# Fitting an antibody to a charged helical surface

How does an antibody grip a surface where acidic and basic side chains surround a few nonpolar ones? Covering the nonpolar groups also takes water away from nearby charges, which then need partners. This largely helical site, on a KaiC-like domain-containing protein from Halobacteriales, poses that problem.

Target: MDGNSGDIAMSTNPDDSGSTETPLNVLLLAPSVGSHEDEVCGELLHGPGERDRALLVTCMESPAERLDVWTDHEDGRPGDATVIDVEAAARSTAATPSGTDGPPNAVVESVDPETDLVGLGDVIDRHLAALVSEGETTLCVHSVSDLLQRAEERAVFKFLEVLTSTVERAGVVAHYHMNPDVHDPETIETFEVLFDSVVDLRTANVAGE

Starting antibody Fv: VH: EVQLLESGGDLIQPGGSLRLSCAASGVTINKREMSWVRQAPGKGLEWVSIIYTNGITYYADSVKGRFTISRDNSKNTLYLQMHSLRAEDTAVYYCARDTSILGLKVWGKGTTVTVSS VL: DIVMTQSPSFLSASVGDRVTITCRASQGVGKFLAWYQQKPGKAPKLLIQAGKKLLSGVPSRFSGSGSGTEFTLTISSLQPEDFATYYCQQTYSVPFTFGQGTKVEIK

Here is the predicted structure of the unmutated complex.
Amino acid sequence: MDGNSGDIAMSTNPDDSGSTETPLNVLLLAPSVGSHEDEVCGELLHGPGERDRALLVTCMESPAERLDVWTDHEDGRPGDATVIDVEAAARSTAATPSGTDGPPNAVVESVDPETDLVGLGDVIDRHLAALVSEGETTLCVHSVSDLLQRAEERAVFKFLEVLTSTVERAGVVAHYHMNPDVHDPETIETFEVLFDSVVDLRTANVAGE
Amino acid sequence: EVQLLESGGDLIQPGGSLRLSCAASGVTINKREMSWVRQAPGKGLEWVSIIYTNGITYYADSVKGRFTISRDNSKNTLYLQMHSLRAEDTAVYYCARDTSILGLKVWGKGTTVTVSS
Amino acid sequence: DIVMTQSPSFLSASVGDRVTITCRASQGVGKFLAWYQQKPGKAPKLLIQAGKKLLSGVPSRFSGSGSGTEFTLTISSLQPEDFATYYCQQTYSVPFTFGQGTKVEIK
């Protein structure tokens, strides 16, 4: 059987489109202390263009911390934000309107920590679709390390494989936080496989790696 | 350097029992999943069993109930206990290591089990 | 069980040829697919993880693509050391089944 060569044979080759592949799924390796994590997160959220919408998934961190990064952009007005709060039980009321609202048009949806990753994926998909329909959207997941505290490695990997595929199909730019200080190198290498690029803050002088 | 070395393969009659060992060096066997994969003469690869870091085990249907995967962390050794052996269990048995998510990065050289009367 | 079917089972090619091997899963496996090379009398060697990621030390003439139910291993310019049997394996769910193999022979 030798007939599988010869033609432009790139019929199954996705880069035949000739498009430059902008990284859509970016892993951000940010140590616990002494990194520029929030500055880099803000740069990834807003990008070189103007993004109208952010979907922020927070697990151990409070919704306010990622919202602050989104709204603390020096030159832009912040667009709409939705926060999916996985640790909702302890913090869900912290964003309530006790007289001072968060950013305009910020929506916080609490997710029961007992919700499995398939359920979390469904919630993310619903909000992502809604935000994309209304403007340029970015996704931030904080964090892969937090998910690994709650679920087995295989389950988190499956969840992220589905999510990164959804991001690719939607044309969304997404980044995912991971704390390299709390994982074996093999674990970090395993998850790196899912992402288009890695921004590694362990070396303060090395951009984008 | 990570190395895996299988032993215990033998010629045995149908219905017999055999225990395979896989000695590991350069790595601690309970830090990642450990697997057995076999290959009958002239045939393809067949996944046999896995033991996860938390001790949970899984088996191919063809061996379930007859084979038991286990490990002894103090000896850094993986085992495959085989009972009720059949002619179709004749194969080279490999132990292998790394995350089952991404495939098997480290393989032993294999040990040969032959089941015939 | 997820059945993995490779095509072709045999492939005869010359040094320098572009070789393509396909692997089809009976149900979707996402990107949970590994490719192996095996030479006679040797253990398999992992070449590709997650359908597309080359392991360190694997020559760049090897590439993988696909997701879901259909995957492709390509060797862009076959070398003498590439004559071997190639296997895919789904790593999505137990049992982590292999394809039946593709033997690549010298034409």

All structures and binding effects here are computed, not measured. Numbering is sequential along each chain. Antibody residues are marked VH or VL, and unmarked residues are the target's. Each design modifies the incumbent, the best design so far.

## Design 1

Is VH I101V with VL F32L and S93D predicted to bind less well than the starting antibody?

Result: No, better binding is predicted, and this becomes the incumbent. VH Val101, in CDR-H3, keeps Arg154 and Phe157 but releases Glu153 and Thr190. VL Leu32, in CDR-L1, keeps Phe157 and Lys158 but releases Glu161. VL Asp93, like the serine, only grazes Arg154. These contacts do not clearly explain the gain.

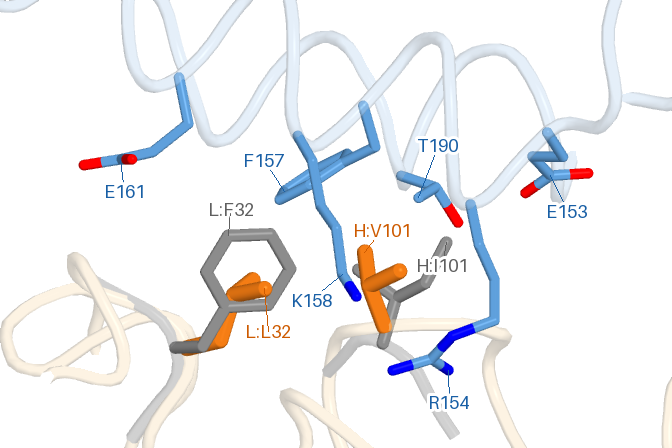
VH I101V and VL F32L near Arg154, Phe157 and Lys158, with old side chains gray, new ones orange and target residues blue. Dashes in these pictures mark polar contacts in a single prediction; the description keeps to bonds found in a majority of the models.

## Design 2

Judge VL L32W, Y92D and F96Q: does predicted binding drop?

Result: Yes, predicted binding drops sharply. No reliable pose emerges. Plausibly, removing the CDR-L3 rings that lie against Lys158 and Arg154 costs too much, or tryptophan crowds Phe157.

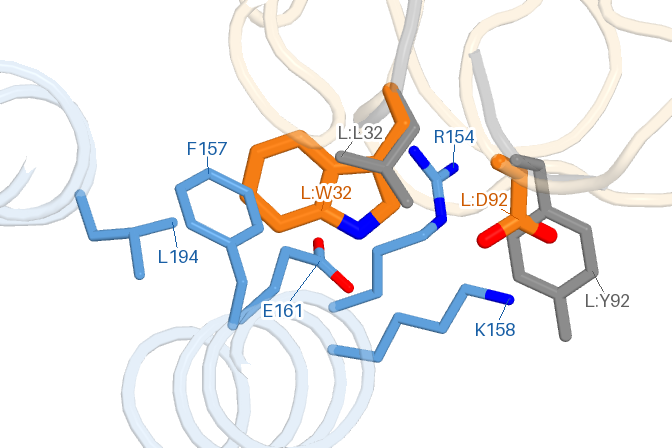
VL L32W and Y92D near Phe157 and Lys158, laid onto the earlier design's pose.

## Design 3

If we make VH Y52L and VL L32F, do we lose predicted affinity?

Result: No, predicted affinity is kept, and the incumbent stays. VH residue 52, in CDR-H2, leaves Arg154, which gains salt bridges to VH Glu33 and Asp98. VL Phe32 regains Glu161, while VH Leu102 loses Phe157. These changes may cancel.

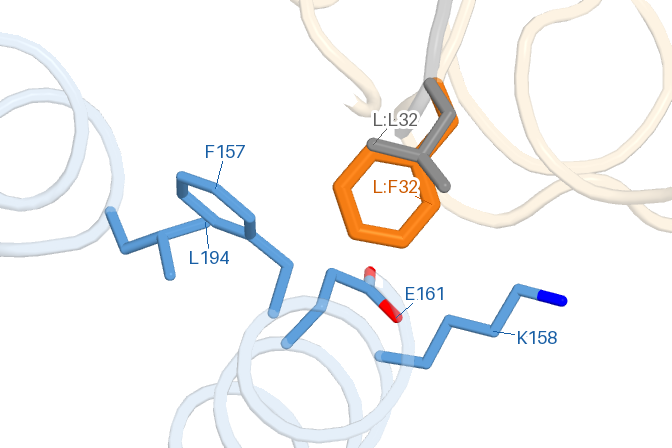
VL L32F beside Phe157, Lys158 and Glu161.

## Design 4

Is predicted binding impaired by VH I56N and L104I?

Result: Not at all; predicted binding is enhanced, and both swaps carry forward. Neither position, in CDR-H2 and CDR-H3 respectively, holds a steady target contact before or after, so contacts do not explain the gain.

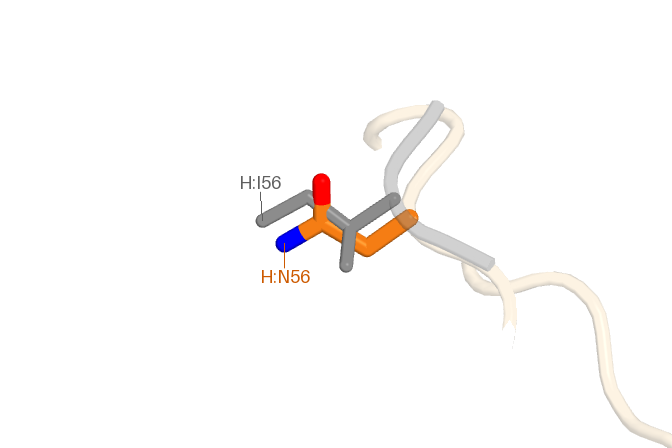
VH I56N, with no target residue close enough to draw.

## Design 5

Are VH Y52D, V101M and L102F expected to weaken binding?

Result: Yes, much weaker binding is predicted. VH Asp52 gives up packing on Arg154 and approaches the like-charged Glu152. VH Met101 and Phe102 keep their predecessors' partners, the methionine adding Glu153, but may be too bulky. VL Lys31 loses its salt bridge to Glu168.

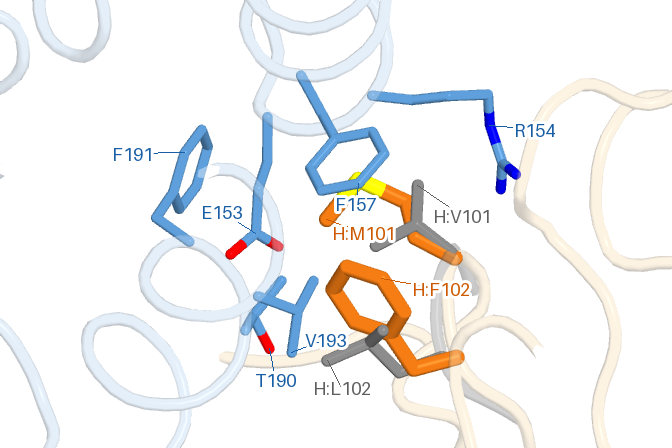
VH V101M and L102F near Phe157 and Thr190, with the old binder laid onto the new pose.

## Design 6

Judge VH Y52D, Y58H and T99K: does predicted binding drop?

Result: No, predicted binding climbs, giving a new incumbent. In CDR-H3, VH Thr99 only brushed Glu186; the longer, positive lysine forms a salt bridge with Glu153 and packs against Thr190. That is the likeliest benefit, since VH Asp52 and His58 hold no steady contact. The pose shifts, and VH Asp52 avoids Glu152 this time.

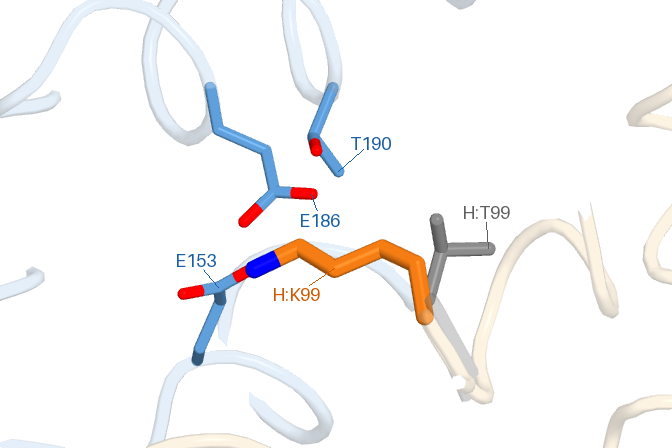
VH T99K among Glu153, Glu186 and Thr190.

## Design 7

If we make VH R97A with VL Y92F and F96L, do we lose predicted affinity?

Result: Yes, predicted affinity falls steeply. VH Ala97 cannot replace arginine's salt bridge to Glu186, and VL Leu96 scarcely reaches Arg154. VL Phe92 still lies against Lys158 but loses the backbone hydrogen bonds to it and Arg154, presumably because the pose moves.

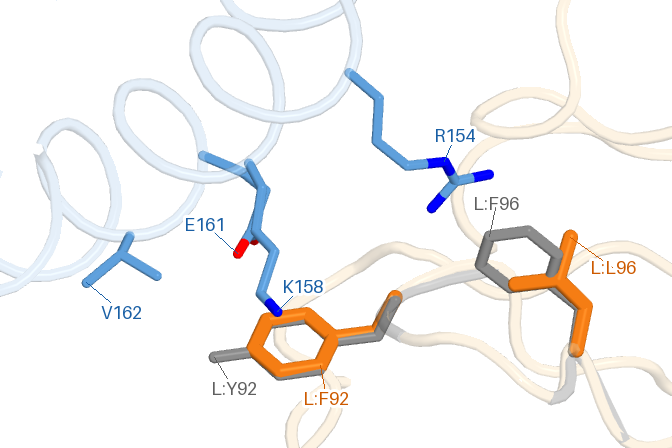
VL Y92F and F96L near Arg154 and Lys158, with the old binder laid onto the new pose.

## Design 8

Is predicted binding impaired by VH K31S and VL K31S?

Result: Yes, it is predicted to be impaired. VL Ser31 hydrogen-bonds to Glu161 but loses lysine's packing there and its salt bridge to Glu168. The VH lysine had no steady contact, so the VL swap seems likelier to matter. VH Lys99 also loses Glu153, though other salt bridges form.

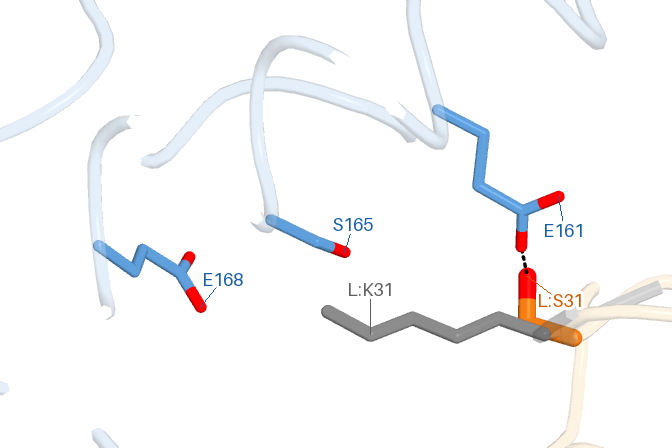
VL K31S beside Glu161, Ser165 and Glu168.

## Design 9

Is the design with VH R97I, S100L and V101D predicted to bind less well than the incumbent?

Result: Yes, weaker binding is predicted. VH Asp101 gains a salt bridge to Arg154, but VH Leu100 trades a hydrogen bond to that arginine for packing, and VH Ile97 abandons Glu186. The new charge pair apparently cannot cover the losses.

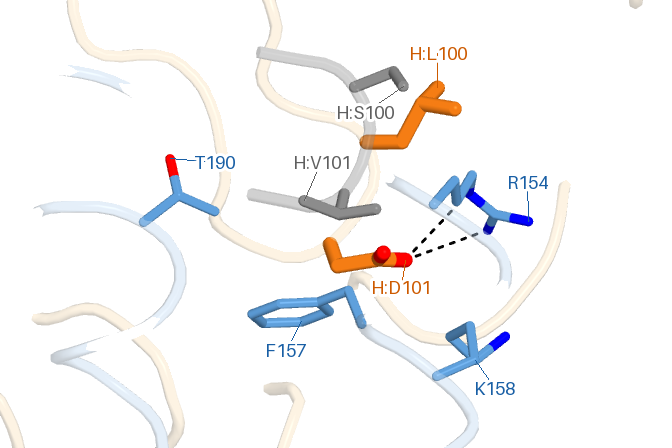
VH V101D and S100L near Arg154 and Phe157.

## Design 10

Judge VH K99L with VL L32F: does predicted binding drop?

Result: Yes, predicted binding drops a long way. VH Leu99 loses Glu153 and Thr190 and lies against Glu186, whose charge it cannot balance. VL Phe32 keeps the leucine's partners and was tolerated in Design 3, which points to the missing lysine.

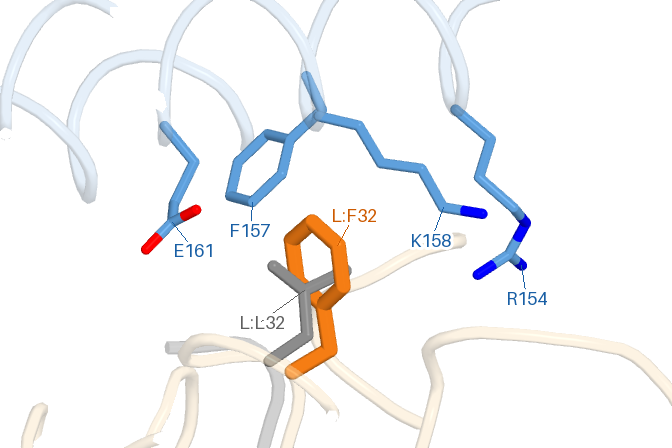
VL L32F beside Phe157, Lys158 and Glu161.

## Design 11

If we make VL K52R and K53R, do we lose predicted affinity?

Result: No, predicted affinity is kept, and the incumbent stands. In CDR-L2, VL Arg52 newly pairs with Glu168 and Asp196. VL Arg53 keeps Val193 and adds a salt bridge to Asp196 and hydrogen bonds to the Val193 and Phe195 backbone. Perhaps these bonds merely replace bonds to water.

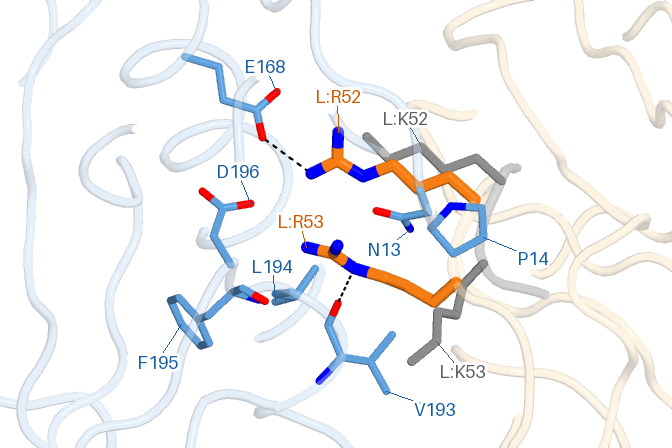
VL K52R and K53R near Glu168, Val193 and Asp196.

## Design 12

Is predicted binding impaired by VL K31P, K52R and Y92S?

Result: Yes, severely, according to the prediction. VL Pro31, lacking both charge and a backbone NH, loses the Glu168 salt bridge and Glu161 hydrogen bond. VL Ser92 loses the packing on Lys158 and the bond to Arg154. VL Arg52 finds no steady partner here.

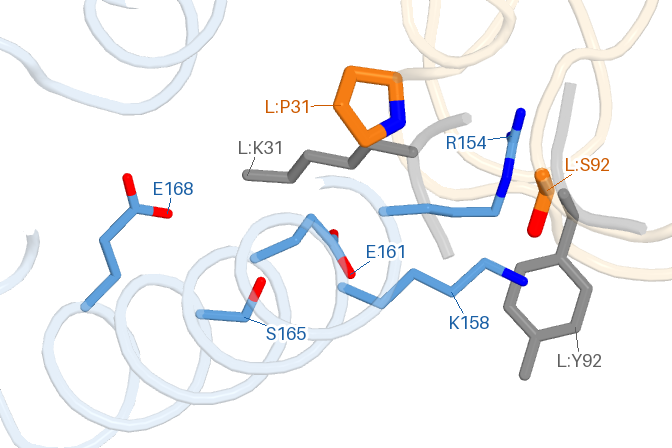
VL Y92S and K31P near Lys158, Glu161 and Glu168.

## Design 13

Is VH D98Y with VL L32I and D93S expected to weaken binding?

Result: Yes, weaker binding is predicted. VL Ser93 forfeits the salt bridge that aspartate makes with Lys158 in the incumbent, and VL Ile32 misses Glu161. VH residue 98 has no steady contact either way, but its neighbors VH Arg97 and Lys99 lose Glu186 and Glu153, suggesting a disturbed loop.

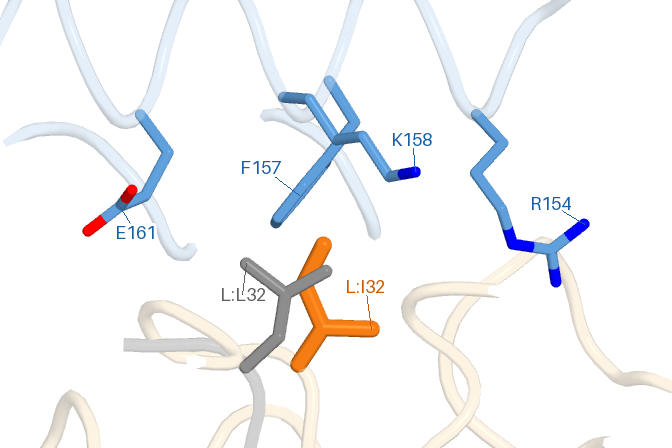
VL L32I near Phe157, Lys158 and Glu161.

## Design 14

Judge VH K99E and L102M with VL F96D: does predicted binding drop?

Result: Yes, predicted binding drops heavily. VH Glu99 loses its contacts, probably repelled by Glu153, and VH Met102 lets go of Phe157. VL Asp96 replaces ring packing on Arg154 with a salt bridge, which does not rescue the design.

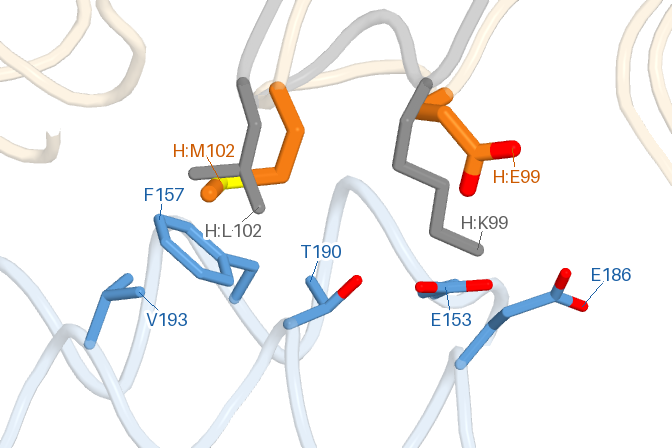
VH L102M and K99E near Glu153, Phe157 and Thr190.

## Design 15

If we make VH V101I and L102I with VL G30N, do we lose predicted affinity?

Result: No, predicted affinity is kept, without displacing the incumbent. The isoleucines preserve the packing around Phe157, as similar branched side chains might, and VH Ile101 adds Lys158. VL Asn30, like the glycine, only skims the target.

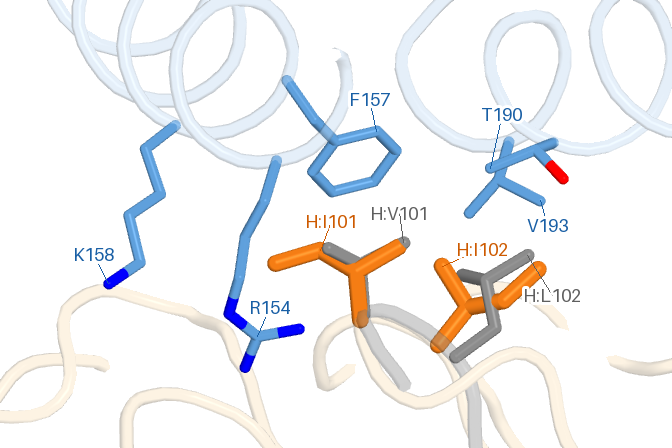
VH V101I and L102I near Arg154, Phe157 and Val193.

## Design 16

Is predicted binding impaired by VH S100I and L102F with VL K31V?

Result: Yes, predicted binding is greatly impaired, and no pose can be trusted. The swaps remove the side chains that bond to Arg154 and Glu168, and again put a ring where leucine fits. Any could contribute.

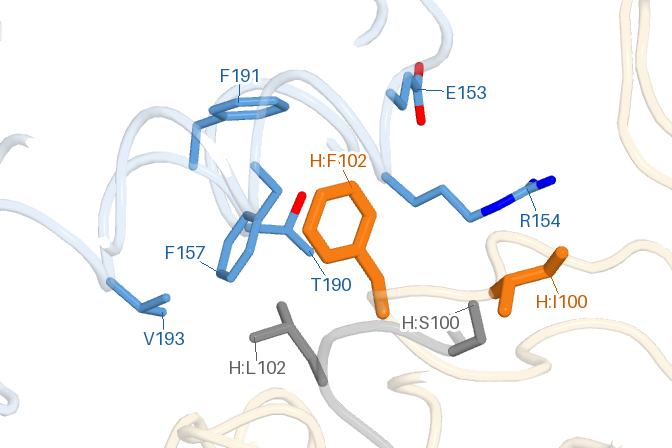
VH L102F and S100I near Arg154, Phe157 and Val193.

## Design 17

Are VH K99T and V101I with VL T91A expected to weaken binding?

Result: Yes, weaker binding is predicted. VH Thr99 loses Glu153 and Thr190, which VH Ile101 now covers without supplying a charge. VL Ala91 keeps the backbone hydrogen bond to Arg154, so the lost lysine is the likelier cause. VL Lys31 also loses Glu168.

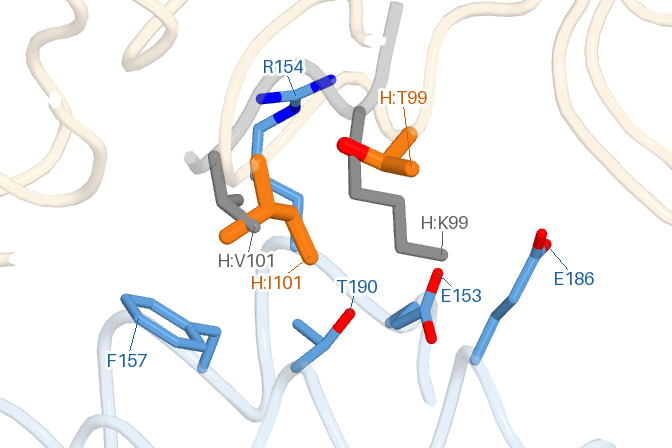
VH V101I and K99T near Glu153, Phe157 and Thr190.

## What this target wants

Design 6 is the best overall, with a confidently modelled interface and far better predicted binding than the start. It carries VH Y52D, I56N, Y58H, T99K, I101V and L104I, plus VL F32L and S93D.

Final design: VH: EVQLLESGGDLIQPGGSLRLSCAASGVTINKREMSWVRQAPGKGLEWVSIIDTNGNTHYADSVKGRFTISRDNSKNTLYLQMHSLRAEDTAVYYCARDKSVLGIKVWGKGTTVTVSS VL: DIVMTQSPSFLSASVGDRVTITCRASQGVGKLLAWYQQKPGKAPKLLIQAGKKLLSGVPSRFSGSGSGTEFTLTISSLQPEDFATYYCQQTYDVPFTFGQGTKVEIK

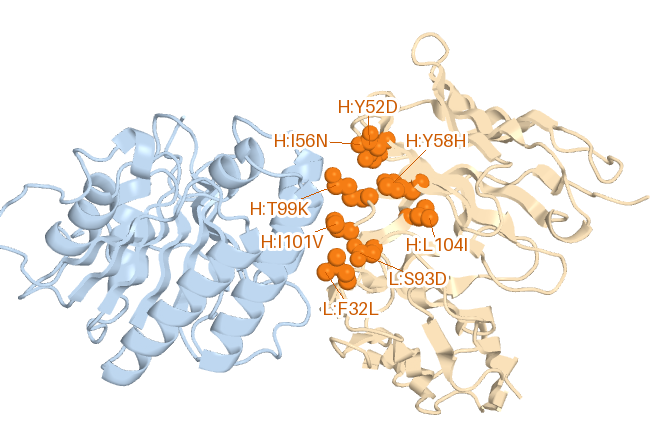
The final complex, with the target pale blue, the binder pale orange and side chains that differ from the start as orange spheres.

No swap is tested alone, so individual roles remain inferences. The predictions favor medium, branched nonpolar side chains at VH 101 and 102, covering Phe157, Thr190 and Val193, with leucine or phenylalanine at VL 32.

Around that core, they favor positive charges facing the acids: VH Lys99 at Glu153, VH Arg97 at Glu186, VH Arg32 at Asp184, and VL Lys31 at Glu161 and Glu168. Arg154 and Lys158 appear best served by the rings of VL Tyr92 and Phe96, hydrogen bonds from VH Ser100 and the CDR-L3 backbone, and the charge of VL Asp93.

The predictions disfavor designs that remove the charges at VH 97, VH 99 or VL 31, replace the CDR-L3 aromatics, or put phenylalanine or methionine at VH 102. Extra salt bridges from CDR-L2 bring no clear predicted gain.